# Editing a minibinder against a CoA-binding domain

The target was a CoA-binding domain-containing protein from Bacteroidota, possibly one domain of a larger chain. Its site combined a hydrophobic, largely helical surface with loops carrying basic and polar side chains.

Target sequence: MASLKQIEEFMAATPVAFVGVSRNPKKFGHAAFKELKEKGLDIIPVNPLADEILGIKAYRDVKSMPPEVKGVIIMTRKDQTAGIVRDAREKGINNIWIQQMADSREALRDLEGSGINYVTGECILMHYKPHSIHKFHKGIRKFLGVFPK

Starting minibinder, 92 residues: ETAEQKELRRIRREFKRIIRAAKKIAKQHGLLSSSVDGDDEDTHVKVLKLLGFLKEFYDMVMDSDDPHDAQQFAAMFRSFFRDNFPGFDSLL

Folding the sequences together gives this model.
């Protein structure tokens, strides 16, 4: 389980790349990216097929990102995570968020002892300016409302 | 049936258990009470909003045709209830 210190360190490491976002508004990654952007996170989309997402220039992969990027959110299928972790390490990125259910043994093994601050097993939407329980229904309806029915 | 379809069925089945637990813990906290001593309009409105929320999340998970998306929606729902209702995990 990630400590509060690990989470706070990640949140300070901006700009943050978001890997696993597409232009398809039906995808969880798209809605998560949109929510974080609307909450003011300095966030950069990574998508091999899109030139931009929600008005922000998209980069093809982690290797092609500008050098000022300080963190990576990995919102991909589990089997892609280890490759993204490797690319982030080669790029010199020291803050990685692996979205819950996206971690793998290989990715975690590569991060152990590396000196990189990483968070796993947590949903970033529950930690970046999360809605209070009183406002939860309203916030979740707004989030879900971007999906076509 | 494909492997993807089997995984979707597994995720949907697990989510139905999660929804039942969420209804139970919410009822224990008075949020799904059918109480007719309801001169408390604010409580009644909260109950109706929670029921609508549960329905919308249920539909979102069940309407997902990609196991990755379904799993993420289900996991976010579970994390919310775990973090906001002590004892939720014991009901799963």
């Amino acid at each position: 389980m990630a400590s509060l210190k690990q989470i706070e360190e990640f949140m300070a490491a901006t700009p943050v790349a978001f890997v696993g976002v597409s232009r398809n508004p039906k995808k969880f990654g798209h809605a998560a990216f949109k929510e974080l952007k609307e909450k003011g996170l300095d966030i950069i989309p990574v998508n091999p097929l899109a030139d931009e997402i929600l008005g922000i220039k998209a980069y093809r992969d982690v290797k092609s990102m500008p050098p000022e990027v300080k963190g990576v959110i990995i919102m991909t299928r589990k089997d892609q995570t280890a490759g993204i972790v490797r690319d982030a390490r080669e790029k010199g990125i020291n803050n990685i968020w692996i979205q819950q259910m996206a971690d793998s043994r290989e990715a975690l093994r590569d991060l152990e002892g590396s000196g990189i601050n990483y968070v796993t097993g947590e949903c970033i939407l529950m930690h970046y300016k999360p809605h209070s329980i009183h406002k939860f229904h309203k916030g979740i309806r707004k989030f879900l409302g971007v999906f076509p029915k | 049936e494909t492997a993807e379809q089997k995984e979707l069925r597994r995720i949907r089945r697990e989510f139905k258990r999660i929804i039942r637990a969420a209804k139970k813990i919410a009822k224990q906290h008075g949020l799904l009470s059918s109480s007719v001593d309801g001169d408390d309009e604010d409580t009644h409105v909260k109950v109706l909003k929670l029921l609508g929320f549960l329905k919308e999340f249920y539909d979102m998970v069940m309407d997902s045709d990609d196991p990755h998306d379904a799993q993420q929606f289900a996991a976010m729902f579970r994390s919310f209830f775990r973090d906001n209702f002590p004892g939720f995990d014991s009901l799963l």

All structures and outcomes here were computed, and none was verified by measurement. Each variant was built on and compared with the best design so far, called the template.

## 1. His68 to Glu, Ala75 to Ser

The variant with His68 to Glu and Ala75 to Ser was predicted to bind worse. In the binder's fourth helix, His68 had rested against target Arg77, and Ala75 against target Gln100. The variant could not be placed reliably, so neither edit could be singled out.

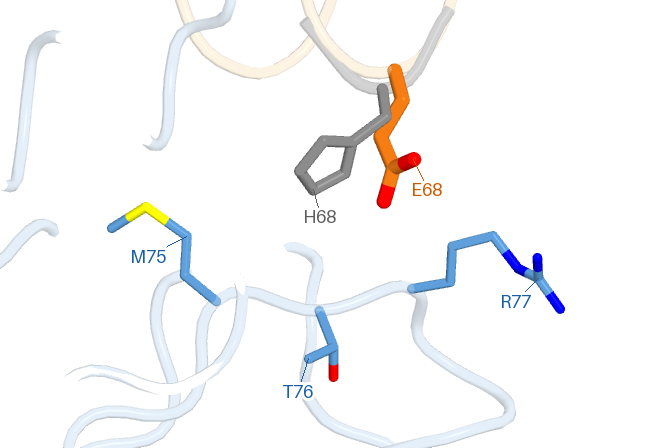
His68 to Glu, with the old side chain gray, the new one orange, and target Met75, Thr76 and Arg77 blue. These views use one predicted model apiece and draw its polar contacts as dashes; the discussion ignores those that don't recur across predictions.

## 2. Asp69 to Asn, Phe73 to Trp

With Asp69 to Asn and Phe73 to Trp, modelled binding tightened, and this became the template. Asn69 kept the hydrogen bond to the target's Phe28 backbone but lost the salt bridge to Lys27, which binder Asp65 picked up as the pose shifted. Trp73 stayed on target Phe28 and exchanged Phe147 for Ala31. The larger ring may have filled this patch better, though neither edit was tested alone.

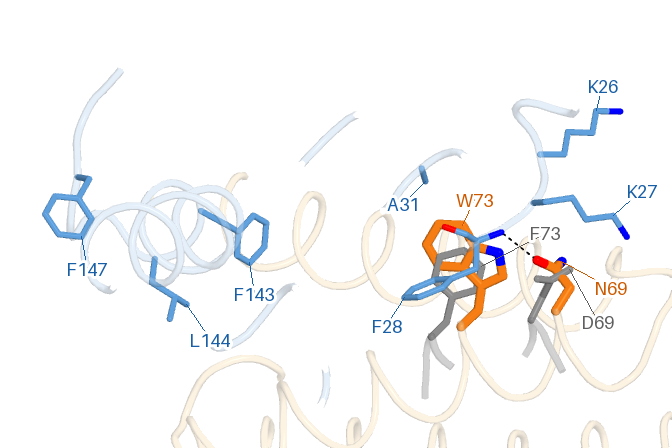
Phe73 to Trp and Asp69 to Asn, near target Lys27, Phe28, Ala31 and Phe147.

## 3. Lys46 to Val, His68 to Thr

Swapping Lys46 to Val and His68 to Thr left predicted binding about equal, and the template stood. In the second helix, position 46 moved from target Phe143 to His137. Thr68 still met target Arg77, but gave up Thr76 and a hydrogen bond to the Met75 backbone, which binder Gln72 took over, perhaps compensating.

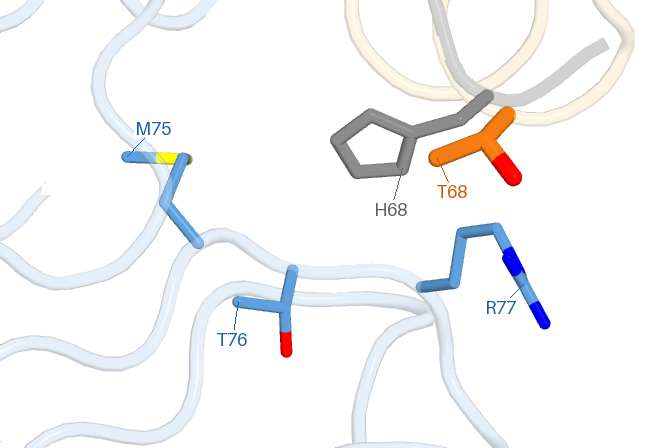
His68 to Thr, beside target Met75, Thr76 and Arg77.

## 4. Phe53 to Ala, Gln72 to His

Phe53 to Ala with Gln72 to His made for a far worse predicted binder. Phe53, in a loop, had covered target Ile140, while Gln72 had lain on target Phe28 and hydrogen-bonded to Gln99 and the Gln100 backbone. Either edit could have been costly, but no dependable pose emerged to show how.

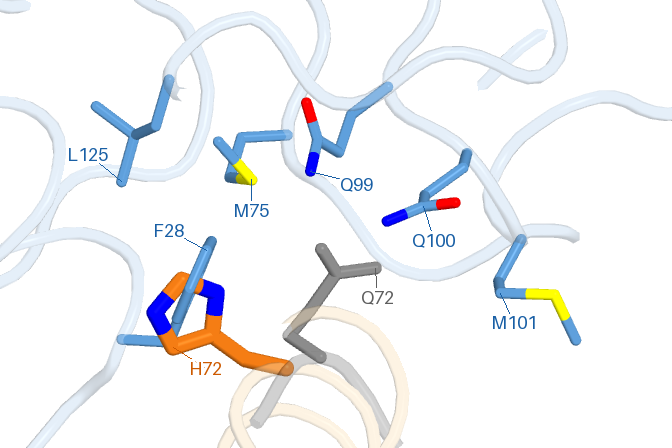
Gln72 to His, laid onto the template's pose among target Phe28, Gln99 and Gln100.

## 5. Asp83 to Tyr

The Asp83 to Tyr variant was predicted to bind better and was carried forward. Late in the fourth helix, aspartate had only grazed target Met126. Tyrosine packed against it and hydrogen-bonded to target Glu122 and His127 as the binder shifted. A ring probably suited the methionine better than a short, charged side chain did.

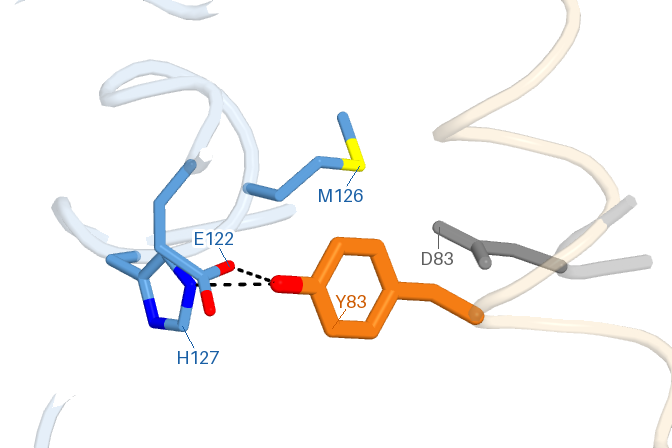
Asp83 to Tyr, with target Glu122, Met126 and His127.

## 6. Lys49 to Asn, Asn69 to Trp

With Lys49 to Asn and Asn69 to Trp, modelled binding was far looser. Position 49 stayed marginal to the interface. Trp69 spread over target Lys27, Phe28 and Gly29 but lost the backbone hydrogen bond, and binder Asp66 lost its salt bridge to target Lys27. This loop seemed to need a small polar partner.

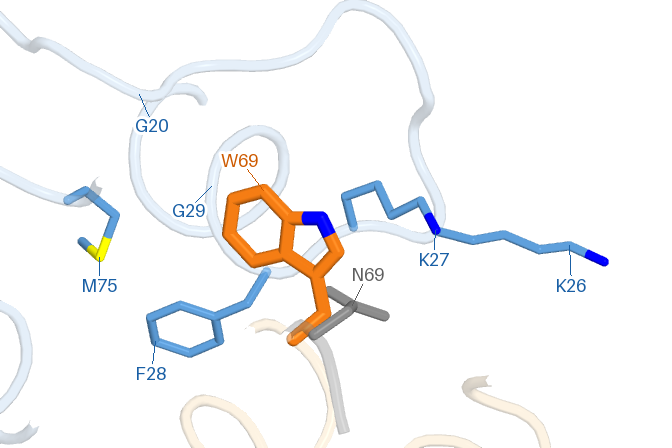
Asn69 to Trp, near target Lys27, Phe28 and Gly29.

## 7. Gln71 to Phe

Changing Gln71 to Phe weakened predicted binding. Both side chains leaned on target Met101, but the backbone of binder Ala75 lost its hydrogen bond to target Gln100. New polar contacts elsewhere apparently did not compensate.

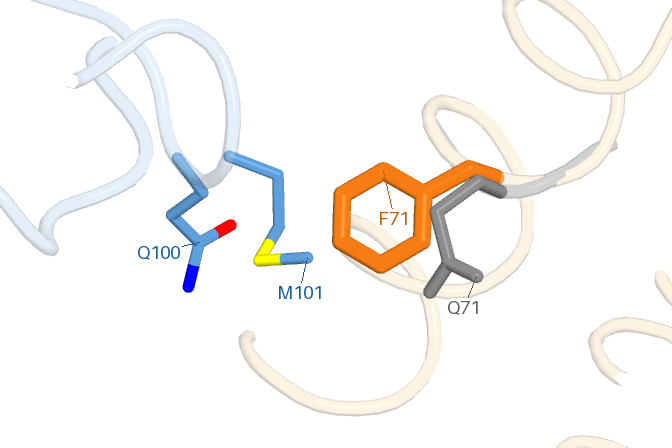
Gln71 to Phe, beside target Gln100 and Met101.

## 8. Gln71 to Arg

Gln71 to Arg made for a worse binder in the model. Arginine also reached target Met101, and the same Ala75 hydrogen bond disappeared. Compared with a ring or a long cation, glutamine may have seated the helix better against this loop.

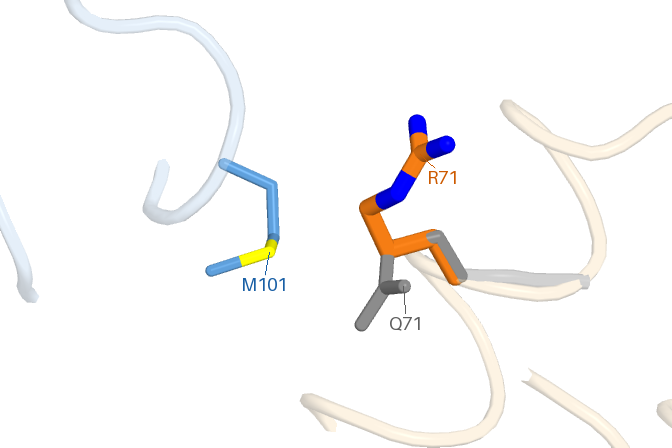
Gln71 to Arg, beside target Met101.

## 9. Met76 to Trp, Ser79 to Tyr

The variant with Met76 to Trp and Ser79 to Tyr was predicted to bind about equally and was not kept. Trp76 retained target Phe28, Leu125 and Met126 and added Phe143. Tyr79 preserved the hydrogen bond to target Gln100 and reached Cys123 and the Gly121 backbone. Losing the Ala75 hydrogen bond may have offset these gains.

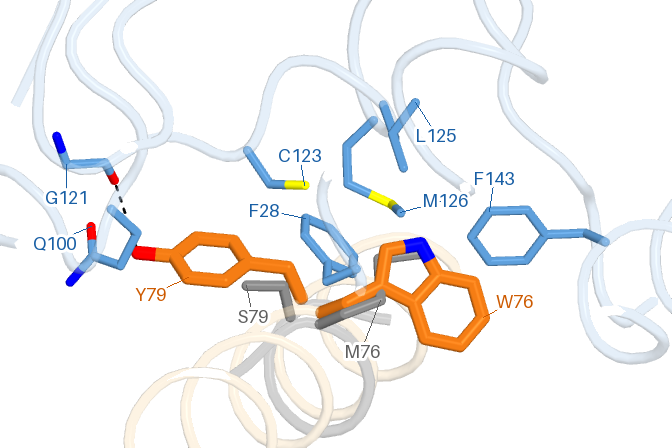
Met76 to Trp and Ser79 to Tyr, among target Phe28, Gln100, Cys123 and Phe143.

## 10. Tyr83 to Val, Phe85 to Met

With Tyr83 to Val and Phe85 to Met, computed binding was on par with the template, which stayed. Valine held target Met126 without tyrosine's hydrogen bonds, while loop residue 85 moved from target Ile133 to Phe147. Nonpolar contact may have been what counted at 83, although the shifted pose also added packing elsewhere.

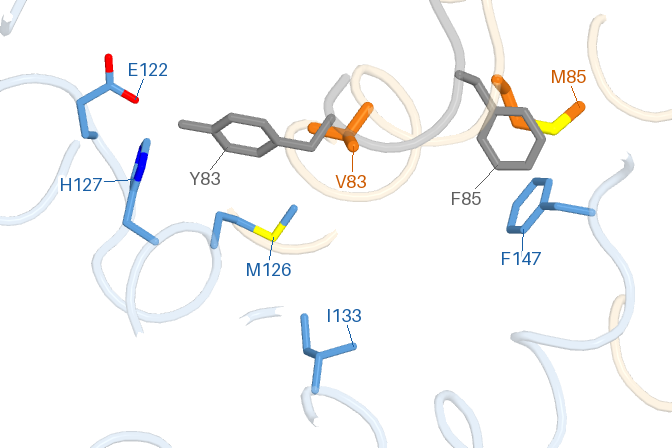
Tyr83 to Val and Phe85 to Met, with target Met126, Ile133 and Phe147.

## 11. Glu56 to Ile

Swapping Glu56 to Ile left predicted affinity about the same, and the edit was dropped. This third-helix position traded target Phe147 for Leu144, while binder Trp73 picked up Phe147. The contacts seemed merely redistributed.

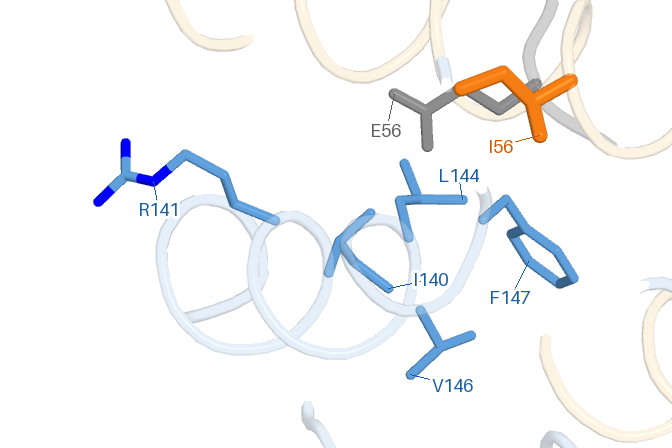
Glu56 to Ile, near target Arg141, Leu144 and Phe147.

## 12. Gln71 to Phe, Met76 to Gly

Gln71 to Phe with Met76 to Gly made for a poorer predicted binder. Phe71 remained on target Met101, while glycine gave up methionine's packing against target Phe28, Leu125 and Met126. That plausibly left a cavity, but Phe71 had been unfavorable alone, so glycine's share was unclear.

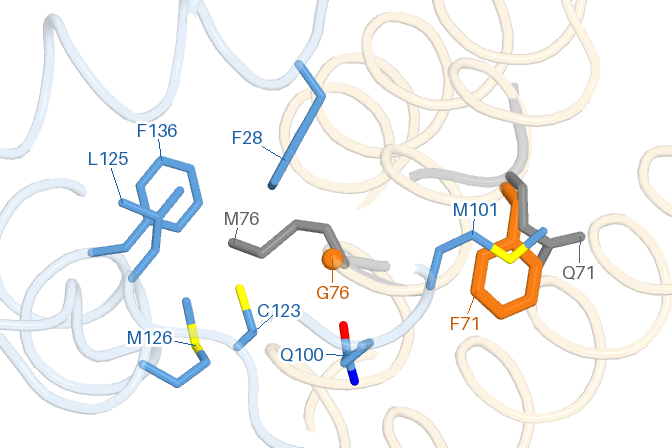
Met76 to Gly and Gln71 to Phe, among target Phe28, Met101, Leu125 and Met126.

## 13. Leu50 to Ala, Asn69 to Asp

The variant with Leu50 to Ala and Asn69 to Asp was predicted to bind better and became the template. Position 50 had no consistent target contact before or after, and the restored Asp69 made the same contacts as asparagine. As the pose moved, binder Gln72 regained hydrogen bonds to target Gln99 and Gln100, lost in variant 5, and binder Arg82 paired with target Glu122. Negative charge near target Lys27 may have helped, but the local contacts did not explain the gain.

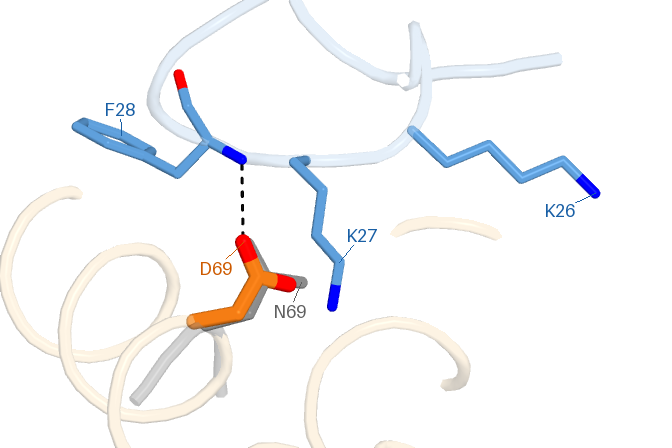
Asn69 to Asp, beside target Lys26, Lys27 and Phe28.

## 14. Gln72 to Glu, Tyr83 to Asn

With Gln72 to Glu and Tyr83 to Asn, modelled binding was much looser. Tyr83 had been lying on target Met126 and Pro130, and asparagine held neither. Glu72 kept target Phe28 and Gln99 and added Met101, but placed a charge among nonpolar groups, probably at a desolvation cost. Either edit could have dominated.

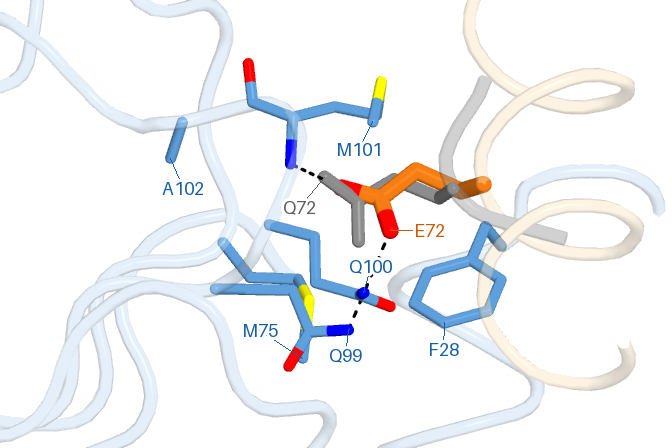
Gln72 to Glu, among target Phe28, Gln99, Gln100 and Met101.

## 15. Leu54 to Gly, Met76 to Phe

Changing Leu54 to Gly and Met76 to Phe strengthened predicted binding, and both edits were kept. Loop residue 54 left target Arg141 and only brushed Lys149. Phe76 retained target Phe28, Met126 and Phe143 and exchanged Cys123 for Leu125. The ring may have fitted this hydrophobic patch well, though a freer loop could also have contributed.

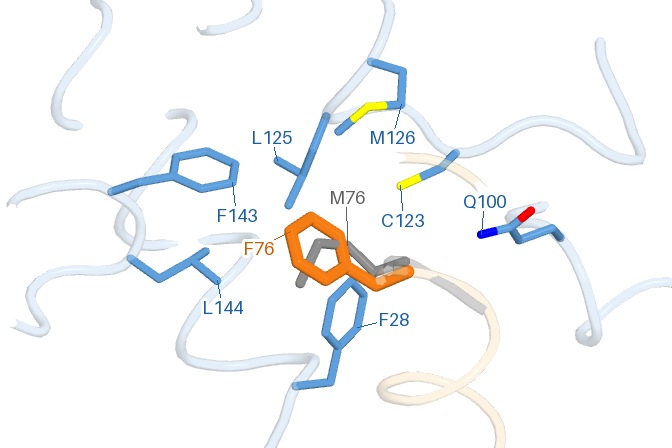
Met76 to Phe, among target Phe28, Leu125, Met126 and Phe143.

## What the target wants

Variant 15 was the best overall, with a confidently modelled interface and far better predicted binding than the start. It carried Ala50, Gly54, Trp73, Phe76 and Tyr83.

Final sequence: ETAEQKELRRIRREFKRIIRAAKKIAKQHGLLSSSVDGDDEDTHVKVLKALGFGKEFYDMVMDSDDPHDAQQWAAFFRSFFRYNFPGFDSLL

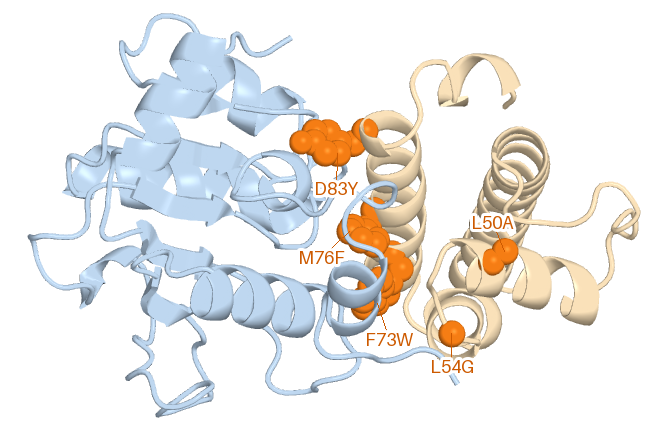
The final complex, with the target pale blue, the binder pale orange, and side chains differing from the start as orange spheres.

The predictions favored an interface carried by the binder's fourth helix. Aromatic residues at 73, 76 and 80 covered the target's hydrophobic surface from Phe28 to Ile133, and position 83 suited a side chain able to pack against target Met126. Only Tyr83 was shown to help on its own.

Along the target's loops, the predictions favored polar binder residues: a small hydrogen-bond acceptor at 69 for the target's Phe28 backbone, and glutamine at 71 and 72. They argued against Phe or Arg at 71 and, with less certainty because the edits were paired, against Glu68, Trp69, His or Glu at 72, Gly76 and Asn83.